Scientist: The target is a response regulator receiver protein from Nostocales.

Target sequence: MHNHTKQIFICDDSVENTLWLKSALLIHGFKSKIFLSGVALLDFLDNKPDLPDLLIVDLKMPVISGLEIIQKIKQSHKLKSIPIILITGIDKFDIENINHVEINGFIRKAIDLDTLIASVTALLPKD

Starting nanobody, numbered sequentially along the chain: EVQLVESGGGLVQAGGSLRLSCVASGIISRLLGMAWYRQPPGNERDWVATIVSGRPLYADSVKGRFTVSRDNAKNTLYLQMNSLEPEDTATYYCWDLLREIWGQGTLVTVSS

Computed backbone of the complex, before any changes:
Amino acid sequence: MHNHTKQIFICDDSVENTLWLKSALLIHGFKSKIFLSGVALLDFLDNKPDLPDLLIVDLKMPVISGLEIIQKIKQSHKLKSIPIILITGIDKFDIENINHVEINGFIRKAIDLDTLIASVTALLPKD
Amino acid sequence: EVQLVESGGGLVQAGGSLRLSCVASGIISRLLGMAWYRQPPGNERDWVATIVSGRPLYADSVKGRFTVSRDNAKNTLYLQMNSLEPEDTATYYCWDLLREIWGQGTLVTVSS
Repeated sequence: MHNHTKQIFICDDSVENTLWLKSALLIHGFKSKIFLSGVALLDFLDNKPDLPDLLIVDLKMPVISGLEIIQKIKQSHKLKSIPIILITGIDKFDIENINHVEINGFIRKAIDLDTLIASVTALLPKD
Repeated sequence: EVQLVESGGGLVQAGGSLRLSCVASGIISRLLGMAWYRQPPGNERDWVATIVSGRPLYADSVKGRFTVSRDNAKNTLYLQMNSLEPEDTATYYCWDLLREIWGQGTLVTVSS
């Protein structure tokens, strides 16, 4: 059986957070692409045929929030099947709003590497 | 537009040392997250080291022998390579993690 290279999209307005996530994924053999805003991510998804195998989205971002991104993705026939991990750097958040959206994982600030890799591995399509 | 130019490669005897440089030029010159890769003859590019926010990570094959560092004032990434082995022979590339831009590469040949 031939392994396909998996592609992960990271959407977070913090450059440092995105670079740490990308570095952690790279060490474990996962390819990823960084988007520093929800606008940039949605623009790419609209204009490019290359869909990710997994999307990691930060909850709080300017202009378009992580929850708004998830809602737009799940309303799209083309995009709705993409697995989504929601992450946050805040201590408090509205859990009721999270429960309204279909997400496949949720990760709090200060996650360890093992938790990140376990969540990614569980959600990526199996060969 | 950001461009990356590697230099410092050459021929060196086993056990020797080399220091590679990667200079960033263009409108955006900050080196926030950078990596070194190498491509041995006839093989694919292999990850060597990454530096993000001043914290380096290394492939197991180079730990203790290679050191990555960054000089932000000069927009330059360095790879100090000590105790070189013939298996380190490769073209070395720097790579910007965020922008996904490659340099042109610099050849390192380690002879027995």

Colleague: All structures and outcomes here are computed predictions, with no binding measured.

Scientist: The first trial puts arginine in place of the binder's Glu100, in CDR3. Is that variant a weaker or stronger partner for the target?

Colleague: Far weaker, the prediction says. Glu100 forms a salt bridge with the target's Lys22, and with arginine no reliable binding arrangement emerges. Reversing the charge probably turns attraction into repulsion. The starting sequence remains the working design.

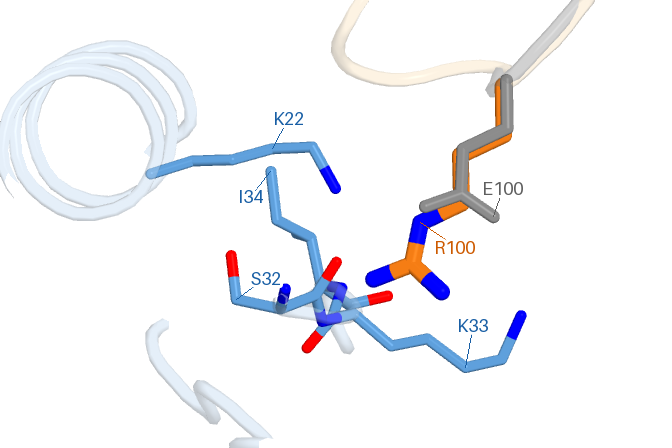
Arginine (orange) in place of Glu100 (gray), overlaid on the earlier pose, with target Lys22, Ser32, Lys33 and Ile34 in blue. These views use one predicted model apiece and draw its polar contacts as dashes; some don't hold up in repeat predictions, and the text doesn't count them.

Scientist: Is methionine in place of Arg55 in CDR2, together with threonine in place of Glu100, likely to strengthen binding?

Colleague: No, it is predicted to weaken it greatly. Arg55 rests against the target's Trp20 and Glu100 pairs with Lys22, whereas the variant cannot be placed with confidence. Losing the negative charge is a plausible cause, but either mutation could contribute.

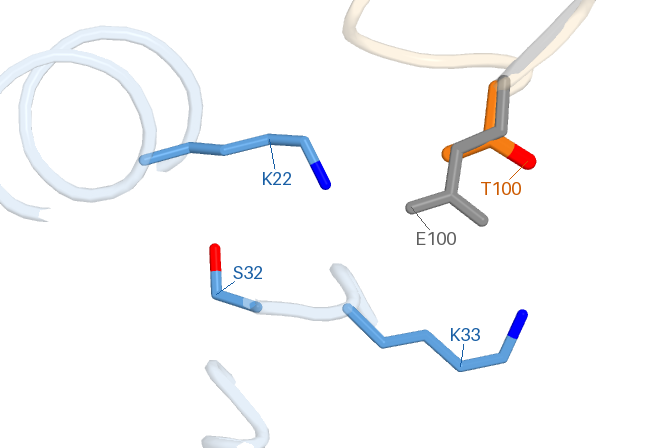
Threonine in place of Glu100, overlaid on the earlier pose beside target Lys22, Ser32 and Lys33.

Scientist: If tryptophan in place of Leu57 in CDR2 and glycine in place of Glu100 were the only differences from the working design, would binding remain the same?

Colleague: No, predicted binding would fall sharply. Leu57 lies against the target's Ile27, and after the mutations the whole docking is uncertain. Tryptophan may be too bulky there, though glycine also removes the salt bridge, so the effects cannot be separated.

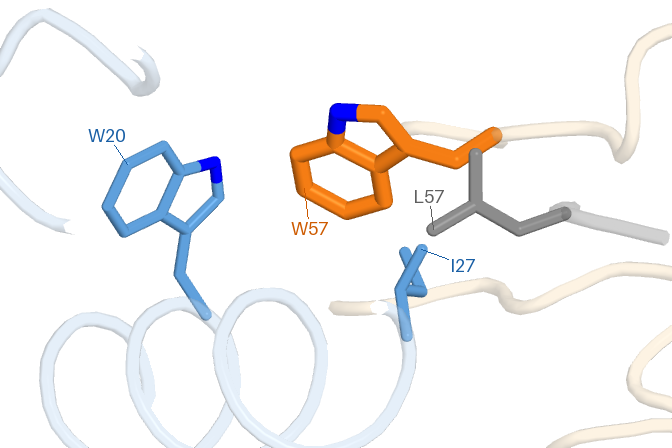
Tryptophan in place of Leu57, with target Trp20 and Ile27.

Scientist: Does histidine in place of Thr50 in CDR2, with methionine in place of Leu97 in CDR3, sacrifice binding strength?

Colleague: No, predicted strength improves, and both mutations enter the working design. Thr50 only grazes Ser23 and Leu26 on the target's helix, while histidine sits against Ser23 and hydrogen bonds to it. Its longer, polar side chain seems suited to reaching that hydroxyl. At position 97, leucine contacts the target's Leu19 and Lys22, and the more flexible methionine contacts Lys22 and Ser23. This trial alone cannot divide the credit.

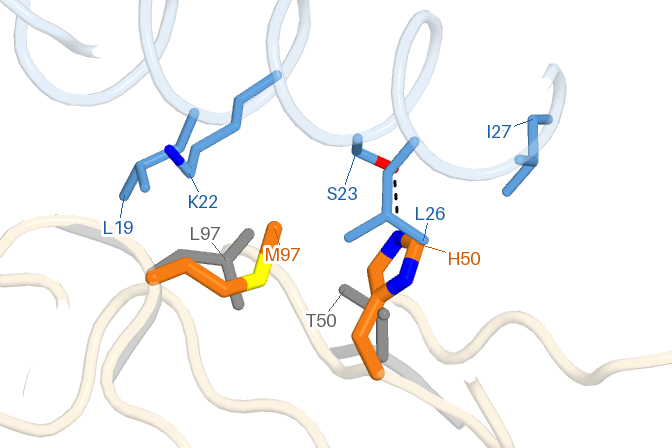
Histidine in place of Thr50 and methionine in place of Leu97, with target Leu19, Lys22, Ser23, Leu26 and Ile27.

Scientist: With glycine in place of Ser53 in CDR2 and glutamate in place of Met97, is the binder a weaker or stronger partner?

Colleague: Much weaker, it appears from the prediction. Ser53 only brushes the target's Glu16, while Met97 lies along Lys22 and Ser23. The variant has no dependable placement. Partly burying a charge at 97 may be costly even near a lysine, and glycine could also loosen CDR2.

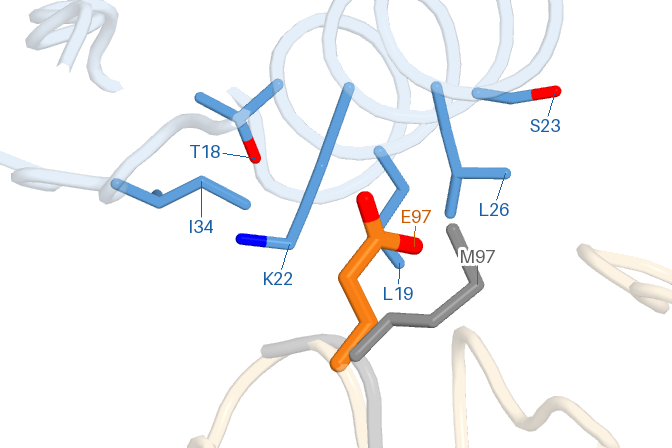
Glutamate in place of Met97, overlaid on the earlier pose near target Leu19, Lys22, Ser23 and Leu26.

Scientist: Is glutamine in place of Ser53, on its own, likely to strengthen binding?

Colleague: No, it is predicted to be about neutral, so serine stays. The longer glutamine settles against the target's Glu16, which serine hardly reaches. Contact between these polar side chains may offer little over their contact with water.

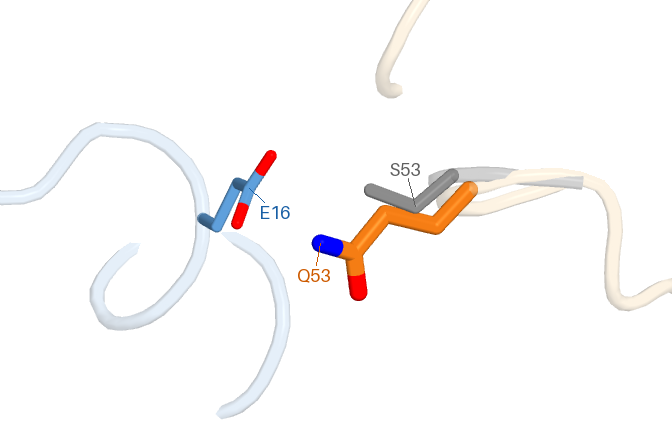
Glutamine in place of Ser53, with target Glu16.

Scientist: If proline in place of Leu57 were the only difference, would binding remain the same?

Colleague: No, it is expected to increase, and proline joins the working design. Like leucine, it contacts the target's Ile27. Nearby, the binder's His50 gains contact with target Leu26, while framework Trp47 loses contact with Ile27. Proline's compact ring restricts the backbone and may help CDR2 sit well against the helix, though that is an inference.

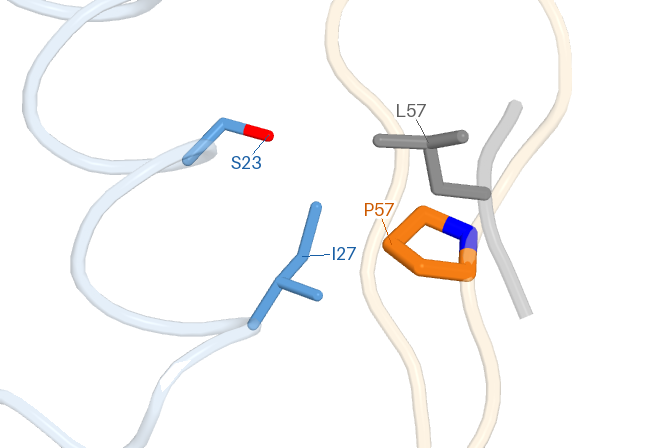
Proline in place of Leu57, with target Ser23 and Ile27.

Scientist: Does phenylalanine in place of Leu98, in CDR3, sacrifice binding strength?

Colleague: Yes, a great deal of predicted strength is lost. Both side chains contact the target's Ile34 and Leu36. However, in the working design the binder's Glu100 also has a salt bridge to target Lys33, and that disappears. The larger ring may shift CDR3 enough to separate the charges.

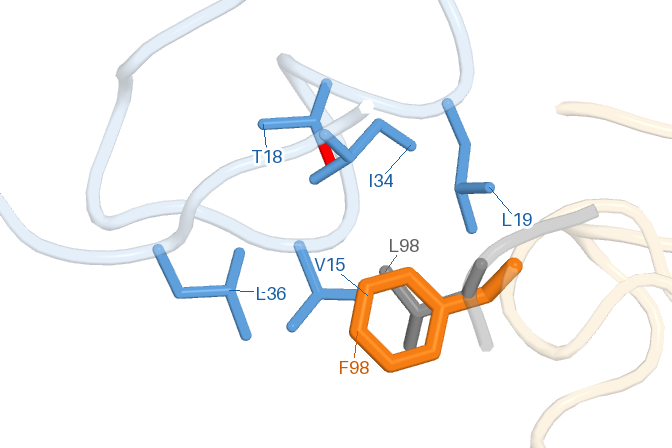
Phenylalanine in place of Leu98, with target Val15, Thr18, Leu19, Ile34 and Leu36.

Scientist: Does phenylalanine in place of the binder's Gly33, in CDR1, make a weaker or stronger partner?

Colleague: A far weaker one, as modelled. Glycine just skims the target's Leu19, and with phenylalanine no convincing complex forms. A light contact need not mean spare room: the ring may collide with the helix or with the binder's own loops.

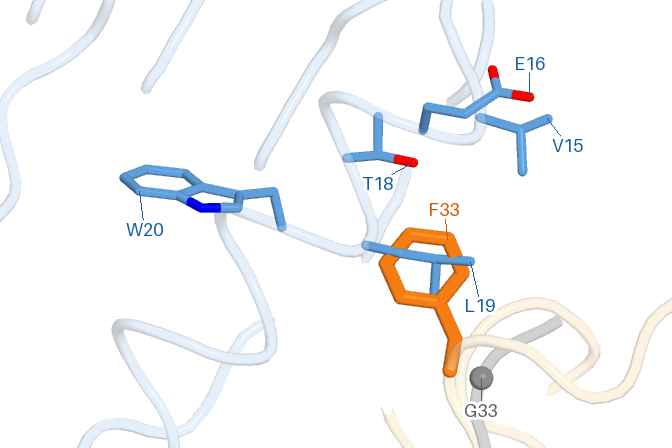
Phenylalanine in place of Gly33, overlaid on the earlier pose near target Val15, Glu16, Leu19 and Trp20.

Scientist: Is isoleucine in place of Leu98 likely to strengthen binding?

Colleague: No, the computed effect is roughly neutral, and leucine stays. Isoleucine contacts the target's Leu19 instead of Ile34 and Leu36, and the binder's Met97 loses contact with target Ser23. One hydrophobic contact seems to substitute for another when the side chain stays aliphatic and the same size.

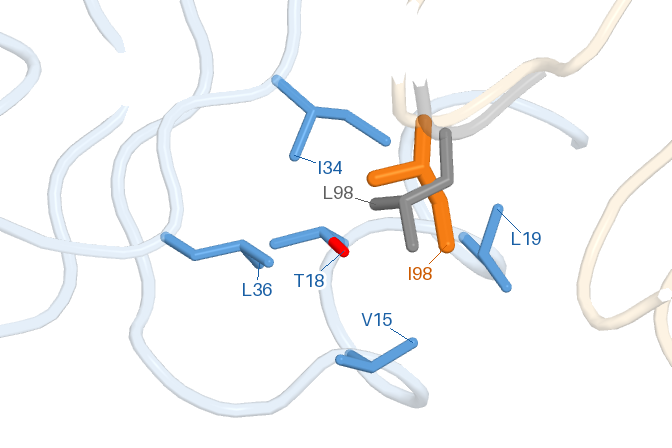
Isoleucine in place of Leu98, with target Val15, Thr18, Leu19, Ile34 and Leu36.

Scientist: If methionine in place of His50 and asparagine in place of Met97 were the only differences, would binding stay the same?

Colleague: No, it is predicted to drop steeply. His50 hydrogen bonds to the target's Ser23 and lies against Leu26 and Ile27, while Met97 covers Lys22 and Ser23. Where the variant sits is unclear. Methionine is a poor substitute for that hydrogen bond, and asparagine is shorter and more polar than Met97, so either could be responsible.

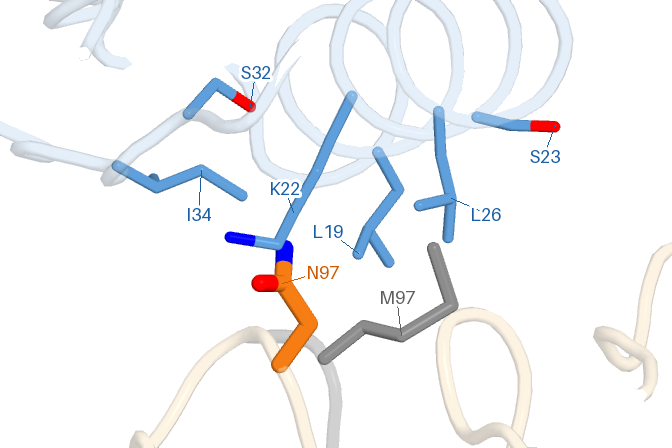
Asparagine in place of Met97, overlaid on the earlier pose near target Leu19, Lys22, Ser23 and Leu26.

Scientist: Does glutamate in place of Met97, with glycine in place of Leu98, sacrifice strength?

Colleague: Yes, the predicted loss is large. These neighbours span the target's Lys22, Ser23, Ile34 and Leu36, and without them no trustworthy pose emerges. Exchanging two nonpolar side chains for a charge and a gap probably strips CDR3 of much of its packing. Both variants with Glu97 fare badly, but neither isolates it.

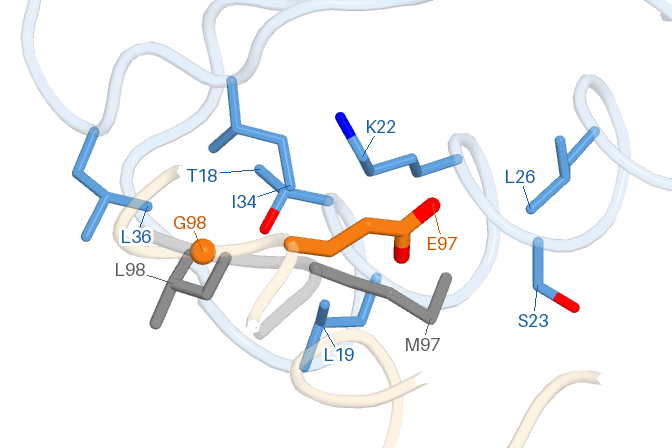
Glutamate in place of Met97 and glycine in place of Leu98, overlaid on the earlier pose near target Lys22, Ser23, Ile34 and Leu36.

Scientist: In CDR1, take methionine in place of Leu32 and glutamine in place of Gly33. Is that a weaker or stronger partner?

Colleague: Much weaker, by prediction. Both original residues lightly touch the target's Leu19, and Leu32 also grazes Val15. The variant's position is unresolved. As with phenylalanine, there may be no room for a large side chain at binder position 33, although the methionine could contribute.

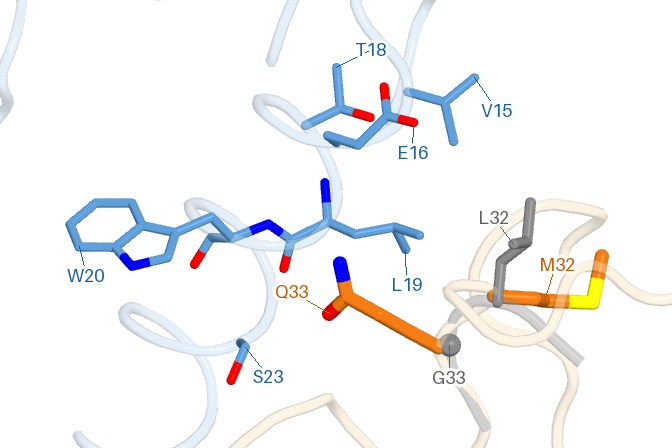
Methionine in place of Leu32 and glutamine in place of Gly33, overlaid on the earlier pose near target Val15, Glu16, Leu19 and Trp20.

Scientist: Is methionine in place of His50, with tyrosine in place of Glu100, likely to strengthen binding?

Colleague: No, modelled binding is far weaker. His50 supplies the hydrogen bond to the target's Ser23, and Glu100 the salt bridges to Lys22 and Lys33. The variant finds no clear seat, plausibly because both polar anchors go at once.

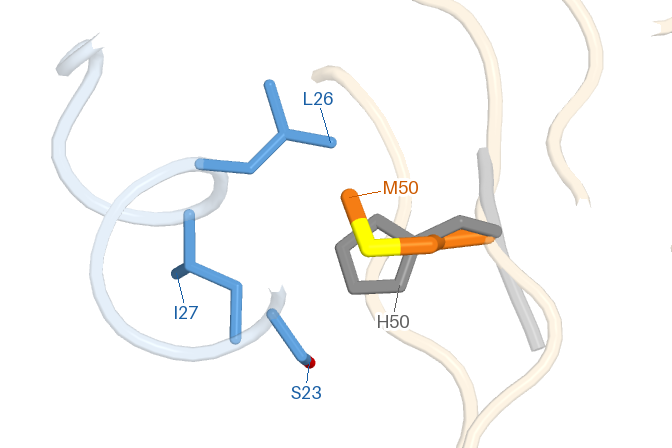
Methionine in place of His50, overlaid on the earlier pose beside target Ser23, Leu26 and Ile27.

Scientist: If CDR3 differed only by isoleucine in place of Trp95 and phenylalanine in place of Leu98, would binding remain the same?

Colleague: No, a large decrease is expected. Trp95 lies against the target's Lys22, and Leu98 against Ile34 and Leu36, but the variant's contacts are too uncertain to describe. A broad aromatic ring suits lysine's long side chain. Still, Phe98 alone is already very damaging, so the cost of losing Trp95 is unknown.

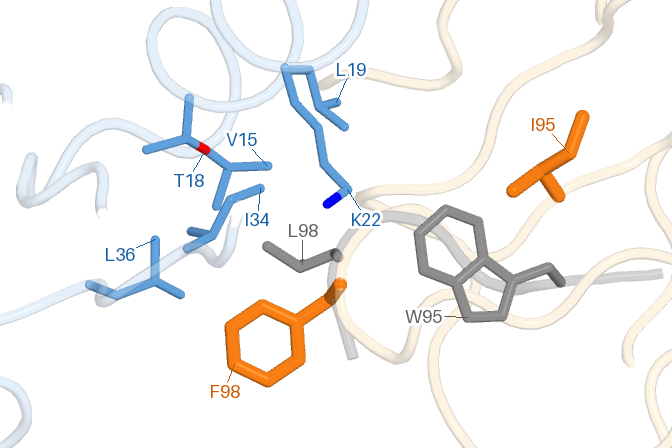
Isoleucine in place of Trp95 and phenylalanine in place of Leu98, with target Leu19, Lys22, Ile34 and Leu36.

Scientist: Does threonine in place of His50, restoring the starting residue, sacrifice strength?

Colleague: Yes, predicted strength falls, so histidine stays. Threonine only skims the target's Ser23 and Leu26, giving up the hydrogen bond and the close contact with Ser23, Leu26 and Ile27. The binder's Trp47 regains contact with Ile27, apparently without compensating. This isolates a benefit from His50, while Met97's own contribution remains open.

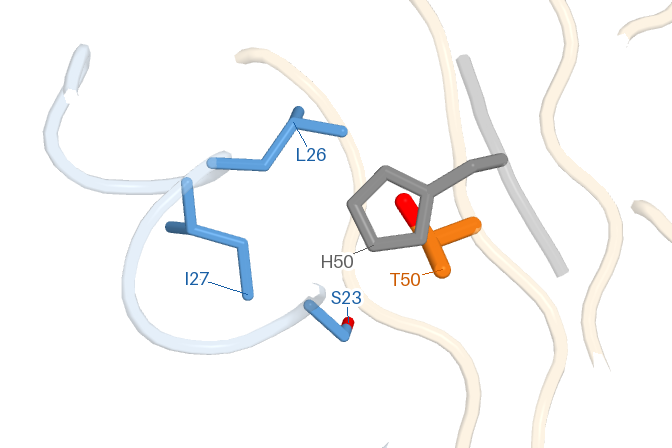
Threonine in place of His50, with target Ser23, Leu26 and Ile27.

Scientist: Which design is best overall?

Colleague: The one with histidine in place of Thr50, proline in place of Leu57 and methionine in place of Leu97. It is predicted to bind far better than the start, with a confidently modelled interface.

Its sequence is: EVQLVESGGGLVQAGGSLRLSCVASGIISRLLGMAWYRQPPGNERDWVAHIVSGRPPYADSVKGRFTVSRDNAKNTLYLQMNSLEPEDTATYYCWDMLREIWGQGTLVTVSS

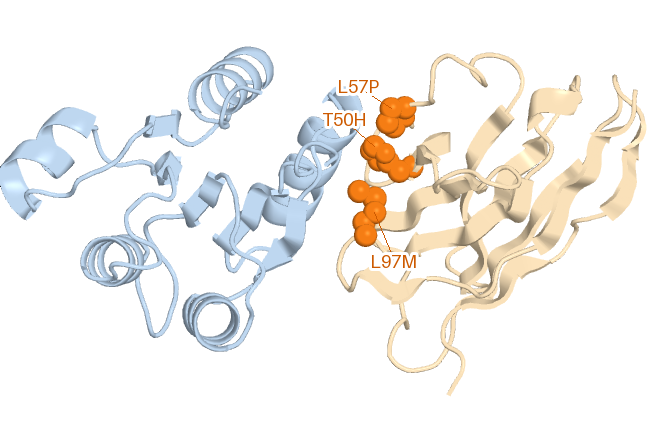
The whole complex, with the target pale blue, the binder pale orange, and His50, Pro57 and Met97 as orange spheres.

Scientist: What does this target want from a binder?

Colleague: The predictions favor close packing along its helix, with polar anchors. In CDR2, that means histidine at 50, hydrogen bonding to target Ser23, and proline at 57 against Ile27. The binder's Trp47 and Val52 cover target Leu26 and Leu19, though neither is varied. In CDR3, they favor glutamate at 100 for target Lys22 and Lys33, and leucine or isoleucine at 98 for the hydrophobic surface around Leu19, Ile34 and Leu36. The binder's Trp95 and Met97 lie against target Lys22, with less certain individual value.

The predictions disfavor a positive charge at binder position 100 and phenylalanine at 33 or 98. From combined mutations only, they also caution against uncharged residues at 100, methionine at 50, and acidic or short polar residues at 97.